The target is a nucleotidyltransferase domain-containing protein from Bacteria, and the stretch used here may be only one domain of it.

Target sequence: MKRIEDIDTGLKPQVIAAIRGVLLEYPEIESAILYGSRATGQWRRASDIDLTLTGKSLTYARLCEIDYELDELLLPWKIDLSILHQIKNPELVRRIEIDGVLLYEAHTKDETVTPSVSGNTS

Starting binder, an 89-residue minibinder: NNLSPAALADARKIIQAVDDWSKSGKRTPRTRSMTVNAGARDSFKIVEKYGVPFKDVKAGLLSVAKPKDYDMVYDIAKTYAARMAWINN

Here is the predicted structure of the unmutated complex.
Amino acid sequence: MKRIEDIDTGLKPQVIAAIRGVLLEYPEIESAILYGSRATGQWRRASDIDLTLTGKSLTYARLCEIDYELDELLLPWKIDLSILHQIKNPELVRRIEIDGVLLYEAHTKDETVTPSVSGNTS
Amino acid sequence: NNLSPAALADARKIIQAVDDWSKSGKRTPRTRSMTVNAGARDSFKIVEKYGVPFKDVKAGLLSVAKPKDYDMVYDIAKTYAARMAWINN
């Protein structure tokens, strides 16, 4: 999959960084894929940011929370947010597979600290 | 107002969303903010699609809005100005 740095999306680096900063707060997100006109280089100045999220643990309730936090960035563009495995339109899924650009990827999903129980010998 | 009929029709869609929110049973600060924010983003699309200044979009919104919706139109204009900082700097 192409990476965001290799594509002219018409979005300044600080816009991409702001979006990534919100996504970082949600460990359920494995990746975020940009698609549509900004992914194909056919964008206009007011084009939407078409963004789909991957992650087996993502729910609609979490999507709504992520959408709200993105809305608080006060960007001038609409972010059209979805969960990839919940998309029912096979043509849309095919377009995302062909044209999709990786905007965000979680570095390590399960870098867990081994838990210890307070008050016990460990 | 200085909007073409097509631009005014798009402005009317923004006002329809504002009116729908004001009639809803779920008028909260969060849903109001999301409605205002969507209106600002859609206003930017009208500016770009028709090559018109935002002042003309604002006038168009007020011309089709009911007085009970004017506060939200003014809030749309306020957040529109703040949002343009991402583009103009």
């Amino acid at each position: 999959m192409k990476r965001i740095e290799d594509i002219d999306t018409g979005l300044k680096p600080q816009v991409i960084a702001a979006i990534r900063g919100v996504l970082l707060e949600y460990p359920e997100i494995e990746s975020a894929i940009l698609y549509g006109s900004r992914a194909t280089g056919q964008w206009r100045r007011a084009s939407d940011i078409d963004l789909t999220l991957t992650g087996k643990s993502l729910t609609y309730a979490r999507l709504c929370e992520i959408d709200y936090e993105l809305d608080e960035l006060l960007l001038p563009w609409k972010i059209d947010l979805s969960i990839l495995h919940q998309i029912k339109n096979p043509e849309l899924v095919r377009r995302i597979e062909i044209d999709g650009v990786l905007l965000y990827e979680a570095h390590t999903k399960d870098e867990t600290v081994t838990p210890s129980v307070s008050g016990n010998t460990s | 107002n200085n909007l073409s009929p097509a631009a005014l029709a798009d402005a009317r869609k923004i006002i329809q969303a504002v009116d729908d929110w004001s009639k809803s049973g779920k008028r909260t600060p969060r849903t109001r903010s999301m409605t205002v924010n969507a209106g600002a983003r859609d206003s930017f699309k009208i500016v770009e699609k028709y090559g018109v200044p935002f002042k003309d979009v604002k006038a168009g919104l007020l011309s089709v809005a009911k007085p009970k919706d004017y506060d939200m139109v003014y809030d749309i204009a306020k957040t529109y100005a703040a949002r343009m900082a991402w583009i103009n700097n």

Everything below is computed, not measured: the complexes are predicted structures, and each mutation is judged by how good its predicted interface looks.

### Trial 1: N89→H

N89 is the binder's last residue, in the loop after helix 4. In the starting design, which is the first current lead, its backbone hydrogen-bonds to target K12. The mutation puts a larger, aromatic side chain on this end.

In silico, the two versions come out about level, so the starting design stays the current lead and H89 is not carried forward. The backbone hydrogen bond is gone, and H89 makes only slight contact with K12. Probably this chain end contributes little either way.

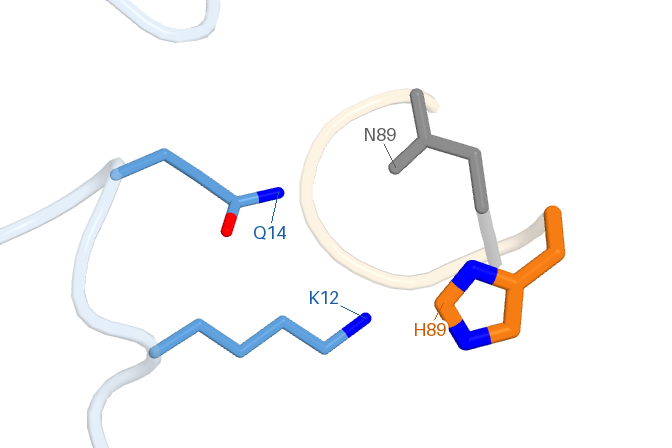
Close-up of N89→H with target residues K12 and Q14; the old side chain is gray, the new one orange and the target blue. Each close-up shows one of several predicted models, with close polar atoms joined by dashes; the text counts only contacts that most of the models share.

### Trial 2: I87→S

I87 sits near the end of binder helix 4. Its side chain rests against target P76 and W77, while its backbone hydrogen-bonds to target K12. Serine is smaller and polar.

The mutant underperforms the current lead in silico by a wide margin, and I87 stays. S87 picks up a hydrogen bond to target R45 but loses every contact that I87 had. The likely reason is that a small polar side chain can't replace greasy contact with a proline and a tryptophan.

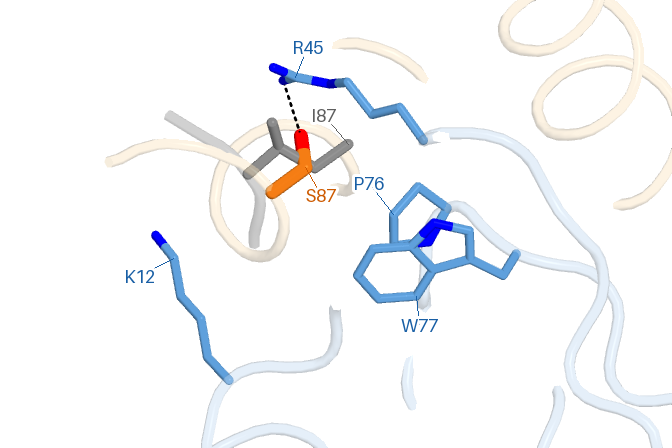
Close-up of I87→S with target residues K12, R45, P76 and W77.

### Trial 3: K45→F

K45, on binder helix 2, forms a salt bridge with target D48. Phenylalanine is bulky and aromatic, with no charge.

This one is expected to be a much weaker binder, so K45 is kept. The salt bridge disappears, and F45 only grazes target A46. The simplest inference is that D48 is left without its positive partner, and the aromatic ring finds little to rest on in exchange.

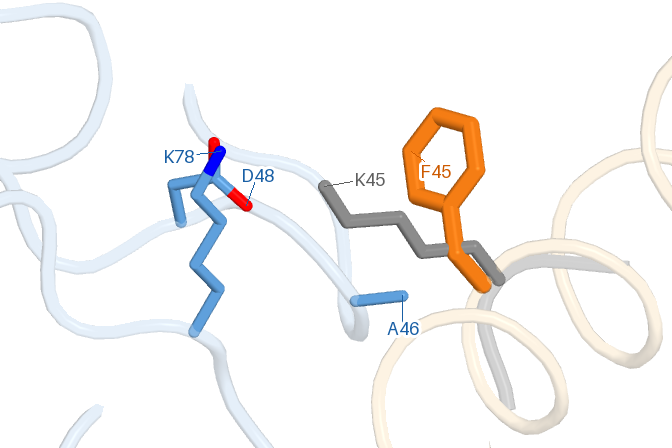
Close-up of K45→F with target residues A46, D48 and K78.

### Trial 4: S33→R and T79→V

Two mutations arrive together. S33, on binder helix 2, makes only faint contact with target D71. T79, on binder helix 4, is just as marginal against target L74. The first change adds a long, positively charged side chain; the second swaps a polar side chain for a nonpolar one of similar size.

The double mutant outperforms the starting design in silico, clearly though not hugely, and becomes the current lead with both mutations on board. R33 now lies along target E72 and forms a salt bridge with it, whereas V79 touches L74 as lightly as T79 did. Nearby, binder N37 gains a hydrogen bond to E72, and binder M84 now contacts P76. Opposite charges meeting at E72 are a plausible reason, but the pair was never split, so neither mutation can take the credit alone.

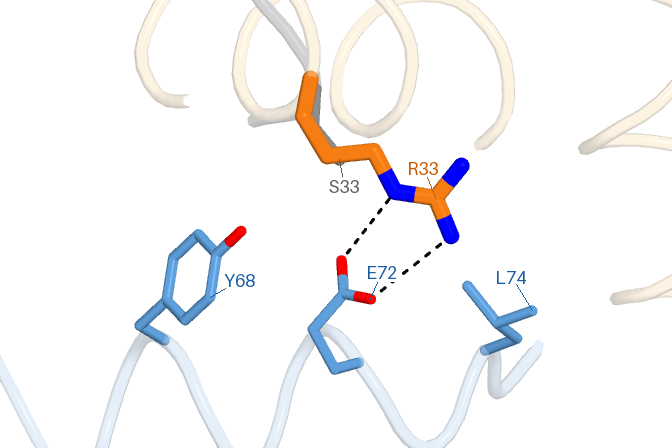
Close-up of S33→R with target residues Y68, E72 and L74.

### Trial 5: M34→R

M34 is next to the new R33 on binder helix 2 and lies against the ring of target Y68. Arginine would bring a positive charge to a spot with acidic target residues close by.

The prediction is a far weaker binder, and M34 stays in the current lead. That is surprising on contacts alone: R34 still covers Y68 and adds a salt bridge with target D67. Binder N37 does lose its hydrogen bond to target E72, but this hardly accounts for so large a drop. The contacts leave the result mostly unexplained.

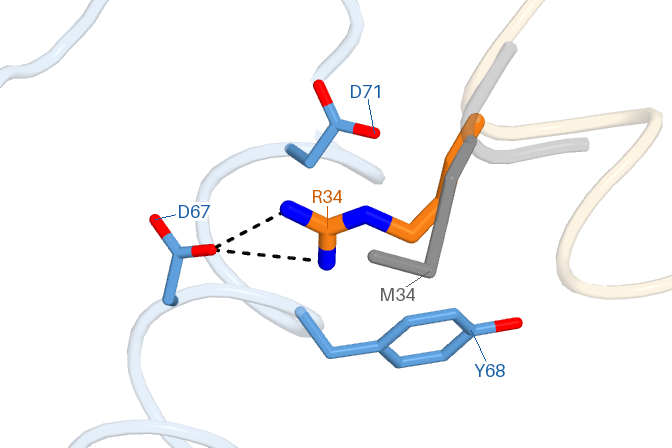
Close-up of M34→R with target residues D67, Y68 and D71.

### Trial 6: R30→W and W86→N

R30, on binder helix 2, lies against target Y68. W86, on binder helix 4, reaches much further: it covers target Q14, V15, A18, L75 and P76, and its side chain hydrogen-bonds to the backbone of L73 and L74. The pair of mutations adds a tryptophan at one site and removes one at the other.

In silico the double mutant falls far behind, and neither mutation is carried forward. The model can't place the two new side chains reliably, so there are no new contacts to interpret. Losing the broad aromatic surface of W86 is a reasonable suspect, but the trial can't separate it from the change at R30.

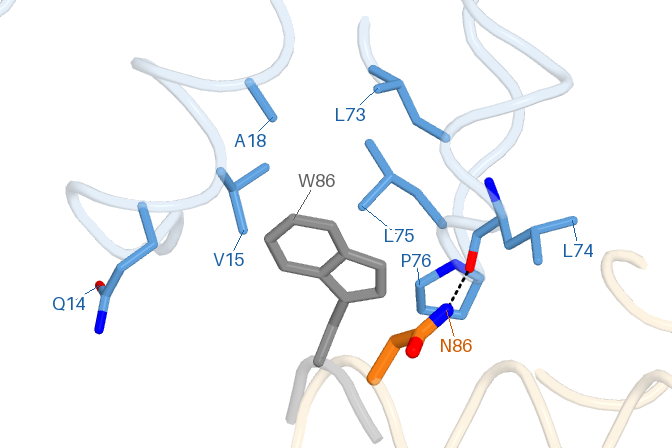
Close-up of W86→N with target residues Q14, V15, A18, L73, L74, L75 and P76.

### Trial 7: N37→T

In the current lead, N37 on binder helix 2 hydrogen-bonds to target D71 and E72 and sits against D71. Threonine is also polar, but it has a hydroxyl in place of the amide.

T37 is expected to make a much weaker binder, so N37 remains. The new side chain has no lasting contact with the target. Around it, binder R33 no longer lies along E72, and binder M34 comes away from Y68. Threonine probably can't stand in for the amide beside these two acidic residues.

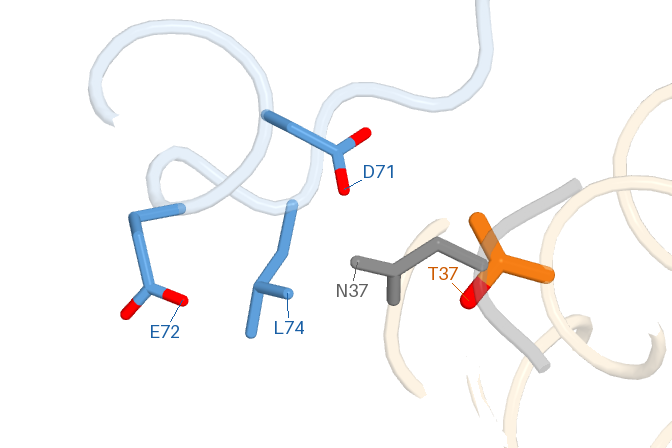
Close-up of N37→T with target residues D71, E72 and L74.

### Trial 8: E48→Y and V79→A

E48, on binder helix 2, forms a salt bridge with target R45 and also covers R45 and A46. V79, on helix 4, lightly touches target L74. Tyrosine removes the negative charge at 48, and alanine trims the side chain at 79.

Together they underperform the current lead by a wide margin in silico, and both are dropped. Y48 still covers R45 and A46, but the salt bridge is gone, and A79 has no steady contact. The lost charge opposite R45 is the more obvious explanation, though the trimming at 79 may contribute too.

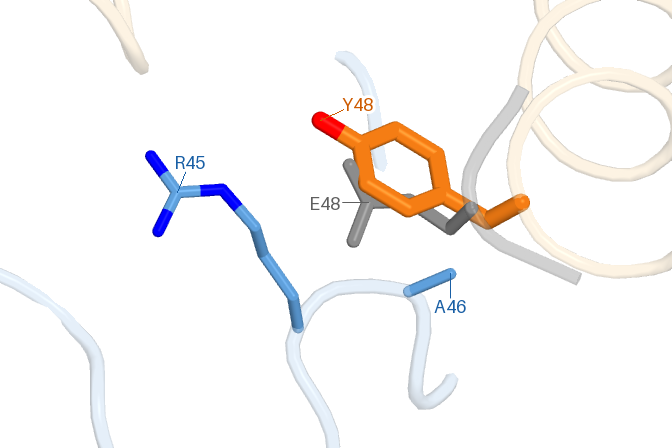
Close-up of E48→Y with target residues R45 and A46.

### Trial 9: R33→Y and E48→R

Both sites are on binder helix 2, and both hold salt bridges in the current lead: R33 with target E72, E48 with target R45. The mutations replace the first charge with a neutral aromatic ring and reverse the second.

The predicted outcome is a far weaker binder, so R33 and E48 stay. Neither new side chain gets a dependable position in the model. The likely trouble is electrostatic, since E72 loses its partner and R45 would face another positive charge. How much each mutation costs is unknown.

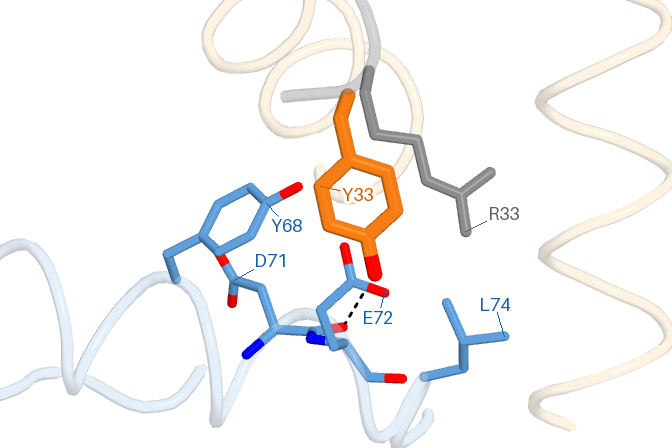
Close-up of R33→Y with target residues Y68, D71, E72 and L74.

### Trial 10: F44→T

F44 sits mid-interface on binder helix 2, with its ring against target R45, A46, P76 and W77. Threonine is much smaller and partly polar.

T44 does far worse than the current lead in silico, and F44 is retained. The new side chain makes no stable contact with the target. Its neighbors suffer too: binder K45 loses its salt bridge with D48, and binder E48 loses its salt bridge with R45. Threonine is probably too small to fill the space that the ring occupied.

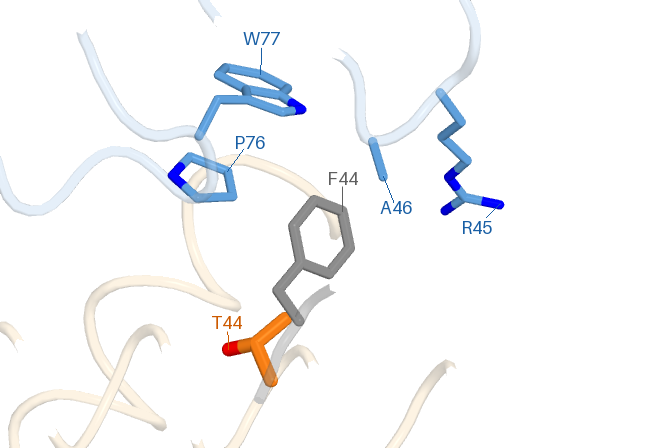
Close-up of F44→T with target residues R45, A46, P76 and W77.

### Trial 11: F44→M

The same site again, this time with a side chain that stays nonpolar and fairly large. F44 still covers target R45, A46, P76 and W77 in the current lead; methionine is flexible and has no ring.

Even so, M44 is expected to be a much weaker binder, and F44 keeps its place. Of the four target residues, M44 covers only P76. The salt bridge from binder K45 to D48 is lost again. Being nonpolar doesn't seem to be enough here; the aromatic ring itself appears to matter.

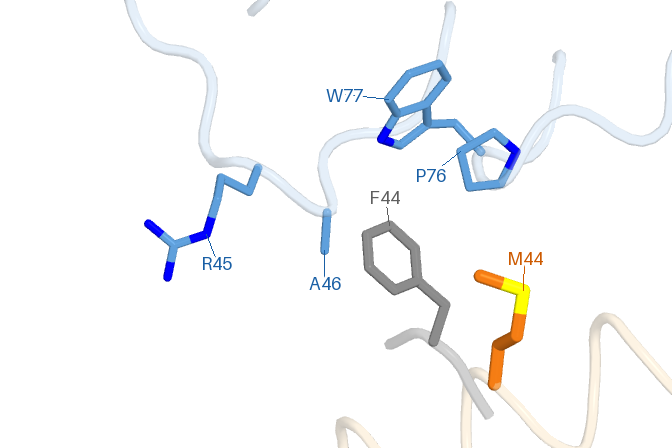
Close-up of F44→M with target residues R45, A46, P76 and W77.

### Trial 12: R41→L

R41, on binder helix 2, forms a salt bridge with target D71 and lies along target K78. Leucine gives up the charge but could suit the nonpolar residues nearby.

L41 underperforms in silico, clearly but less drastically than many of the mutants so far, and R41 stays. The leucine does cover P76, W77 and K78, yet D71 loses its salt bridge. Greasy contact apparently only partly makes up for the missing positive charge.

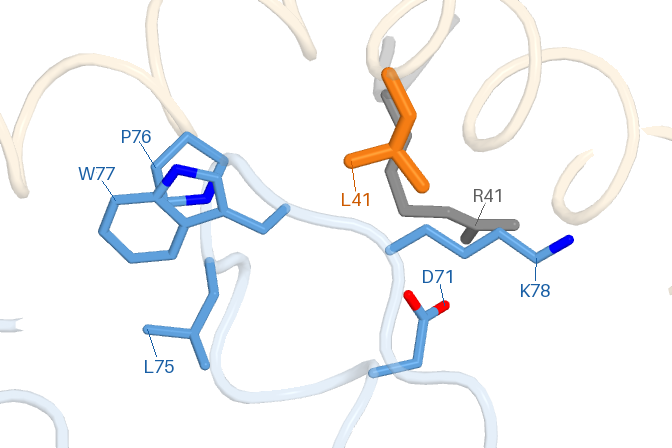
Close-up of R41→L with target residues D71, L75, P76, W77 and K78.

### Trial 13: W86→Q

This trial changes W86 alone. In the current lead it covers target Q14, V15, A18, L75 and P76 and hydrogen-bonds to the backbone of L73 and L74. Glutamine can still form hydrogen bonds but has no aromatic surface.

The prediction is a far weaker binder, so W86 is kept. Q86 retains only a slight touch on L74. Binder R83, meanwhile, loses its salt bridge with D71. A polar side chain is a poor substitute for a large ring on this mostly nonpolar patch.

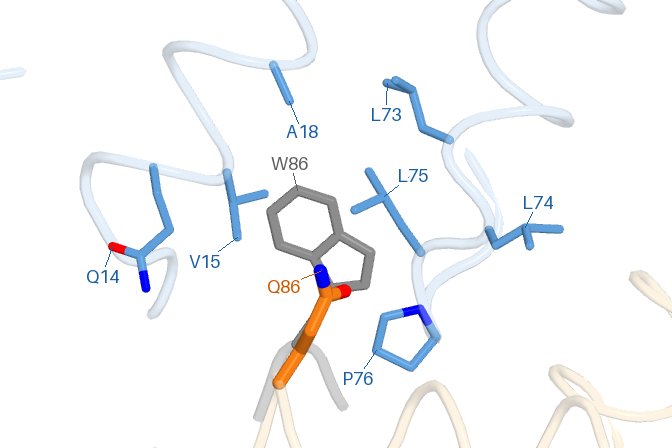
Close-up of W86→Q with target residues Q14, V15, A18, L73, L74, L75 and P76.

### Trial 14: W86→Y

Tyrosine is a gentler test of the same site. It is aromatic and can hydrogen-bond, but it is smaller than the tryptophan, which spans Q14 to P76 and bonds to the backbone of L73 and L74.

Y86 nevertheless trails the current lead by a large margin in silico, and W86 stays. The tyrosine covers V15, L75, P76 and W77, but contact with Q14 and A18 is lost, as are the hydrogen bonds to L73 and L74. An aromatic ring alone seems insufficient; tryptophan's extra size probably counts.

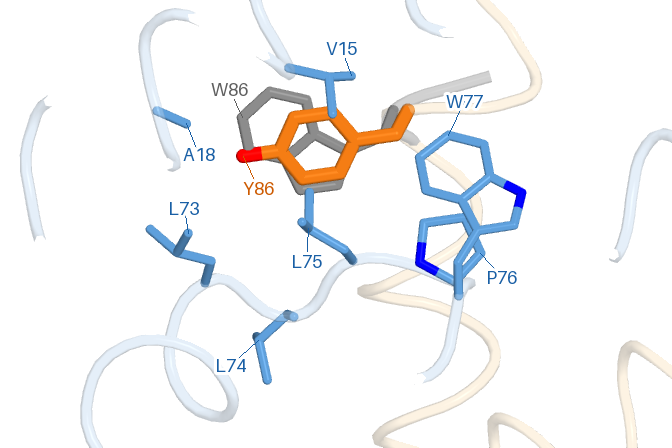
Close-up of W86→Y with target residues V15, A18, L73, L74, L75, P76 and W77.

### Trial 15: R30→V and W86→L

R30 lies against target Y68, and W86 holds the broad patch already described. Both replacements are nonpolar and aliphatic, so this pair removes a charge at one site and an aromatic ring at the other.

The double mutant is expected to bind far more weakly, and the current lead is unchanged. As neither V30 nor L86 has a credible position in the model, its contacts can't explain the drop. Leucine's smaller surface at 86 may be to blame, but R30 changed as well.

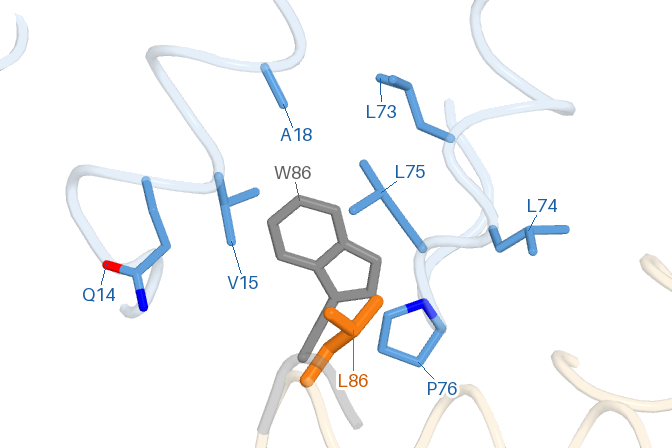
Close-up of W86→L with target residues Q14, V15, A18, L73, L74, L75 and P76.

### Trial 16: R83→A

R83, on binder helix 4, looks busy. It forms a salt bridge with target D71, hydrogen-bonds to the backbone of D71 and L75, and lies against L74 and L75. Alanine removes nearly all of that side chain.

A83 outperforms the current lead in silico, by a clear margin, and becomes part of the new one. The small alanine sits against target P76. Binder R41 and I87 also gain contacts, with P76 and the K12 backbone bond respectively, although N37 loses its hydrogen bond to E72. Perhaps a small nonpolar residue suits the proline better, while R41 still supplies a positive charge for D71.

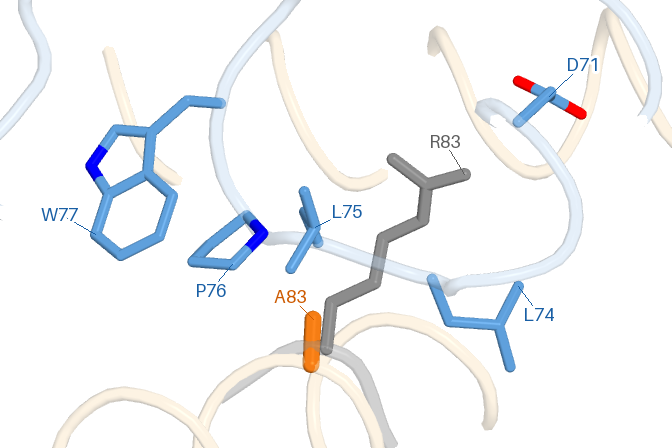
Close-up of R83→A with target residues D71, L74, L75, P76 and W77.

### Trial 17: N37→K and E48→R

In the new current lead, N37 hydrogen-bonds to target D71 and sits against it, while E48 keeps its salt bridge with target R45. Both mutations introduce positive charge on binder helix 2.

In silico the result is far worse, and neither mutation is carried forward. The model is unsure where K37 and R48 go. Like charges meeting at R45 are a likely problem, but the pair can't show how lysine at 37 would fare by itself.

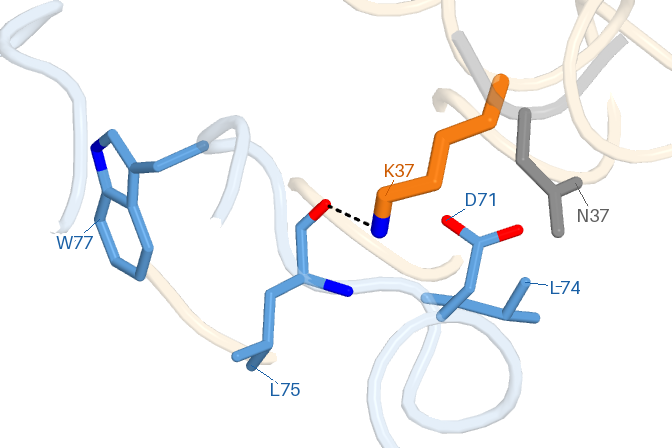
Close-up of N37→K with target residues D71, L74, L75 and W77.

### Trial 18: N37→Y and F44→N

N37 again starts from its hydrogen bond to target D71, and F44 from its contact with target R45, A46 and P76. Here the polar residue becomes aromatic, and the aromatic one becomes polar.

This pair is predicted to be a much weaker binder, so N37 and F44 both remain. No reliable position emerges for either new side chain. Losing the ring at 44 is a plausible cause, with the change at 37 an unresolved second one.

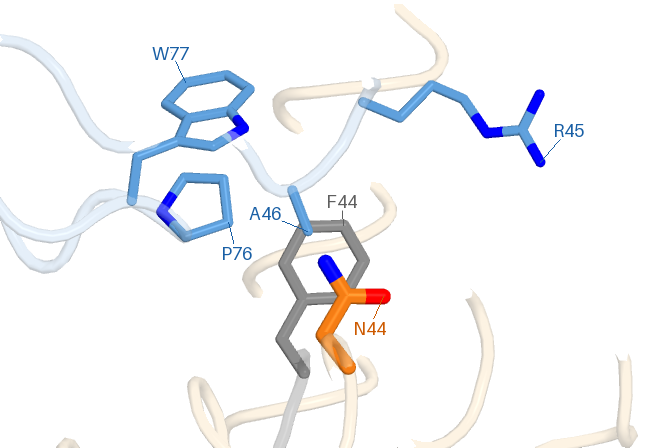
Close-up of F44→N with target residues R45, A46, P76 and W77.

### The best design

The overall best is the lead from trial 16: the starting design plus S33→R, T79→V and R83→A. It is expected to be a far stronger binder than the start.

Final binder: NNLSPAALADARKIIQAVDDWSKSGKRTPRTRRMTVNAGARDSFKIVEKYGVPFKDVKAGLLSVAKPKDYDMVYDIAKVYAAAMAWINN

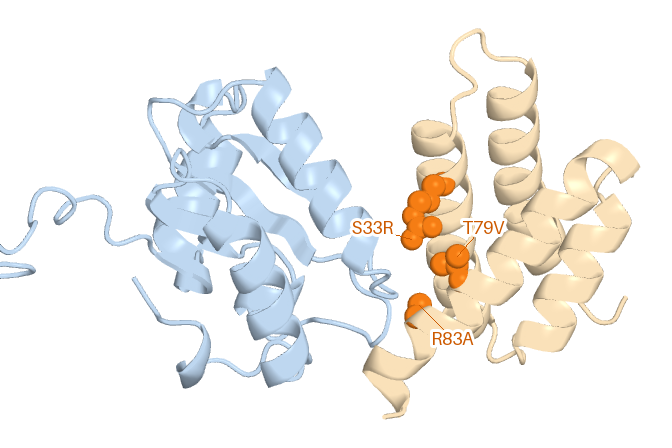
The whole final complex, with the target pale blue, the binder pale orange and the side chains that differ from the start shown as orange spheres.

### What this target wants from a binder

The predictions favor two aromatic anchors. Position 86 wants tryptophan: glutamine and tyrosine each fail alone, and asparagine and leucine fail in pairs. Position 44 wants phenylalanine, since threonine and methionine both fall well short. I87 adds nonpolar contact with P76 and W77, and serine is a poor replacement.

Around those anchors, charge should complement the target. K45 faces D48 and R41 faces D71, and losing either positive charge is costly. R33 opposite E72 looks favorable, but it was only tested alongside other mutations. The same caution applies to E48 opposite R45: both replacements do badly, always in company. N37 is best left as asparagine beside D71; threonine alone is much worse.

More charge isn't automatically better. Arginine at 34 is predicted to hurt despite its new salt bridge, and at 83 a small alanine beats arginine. R30 was never tested alone, V79's own effect is unclear, and position 89 seems tolerant of histidine. The predictions favor avoiding smaller or polar side chains at 44, 86 and 87, and keeping positive charge away from R45.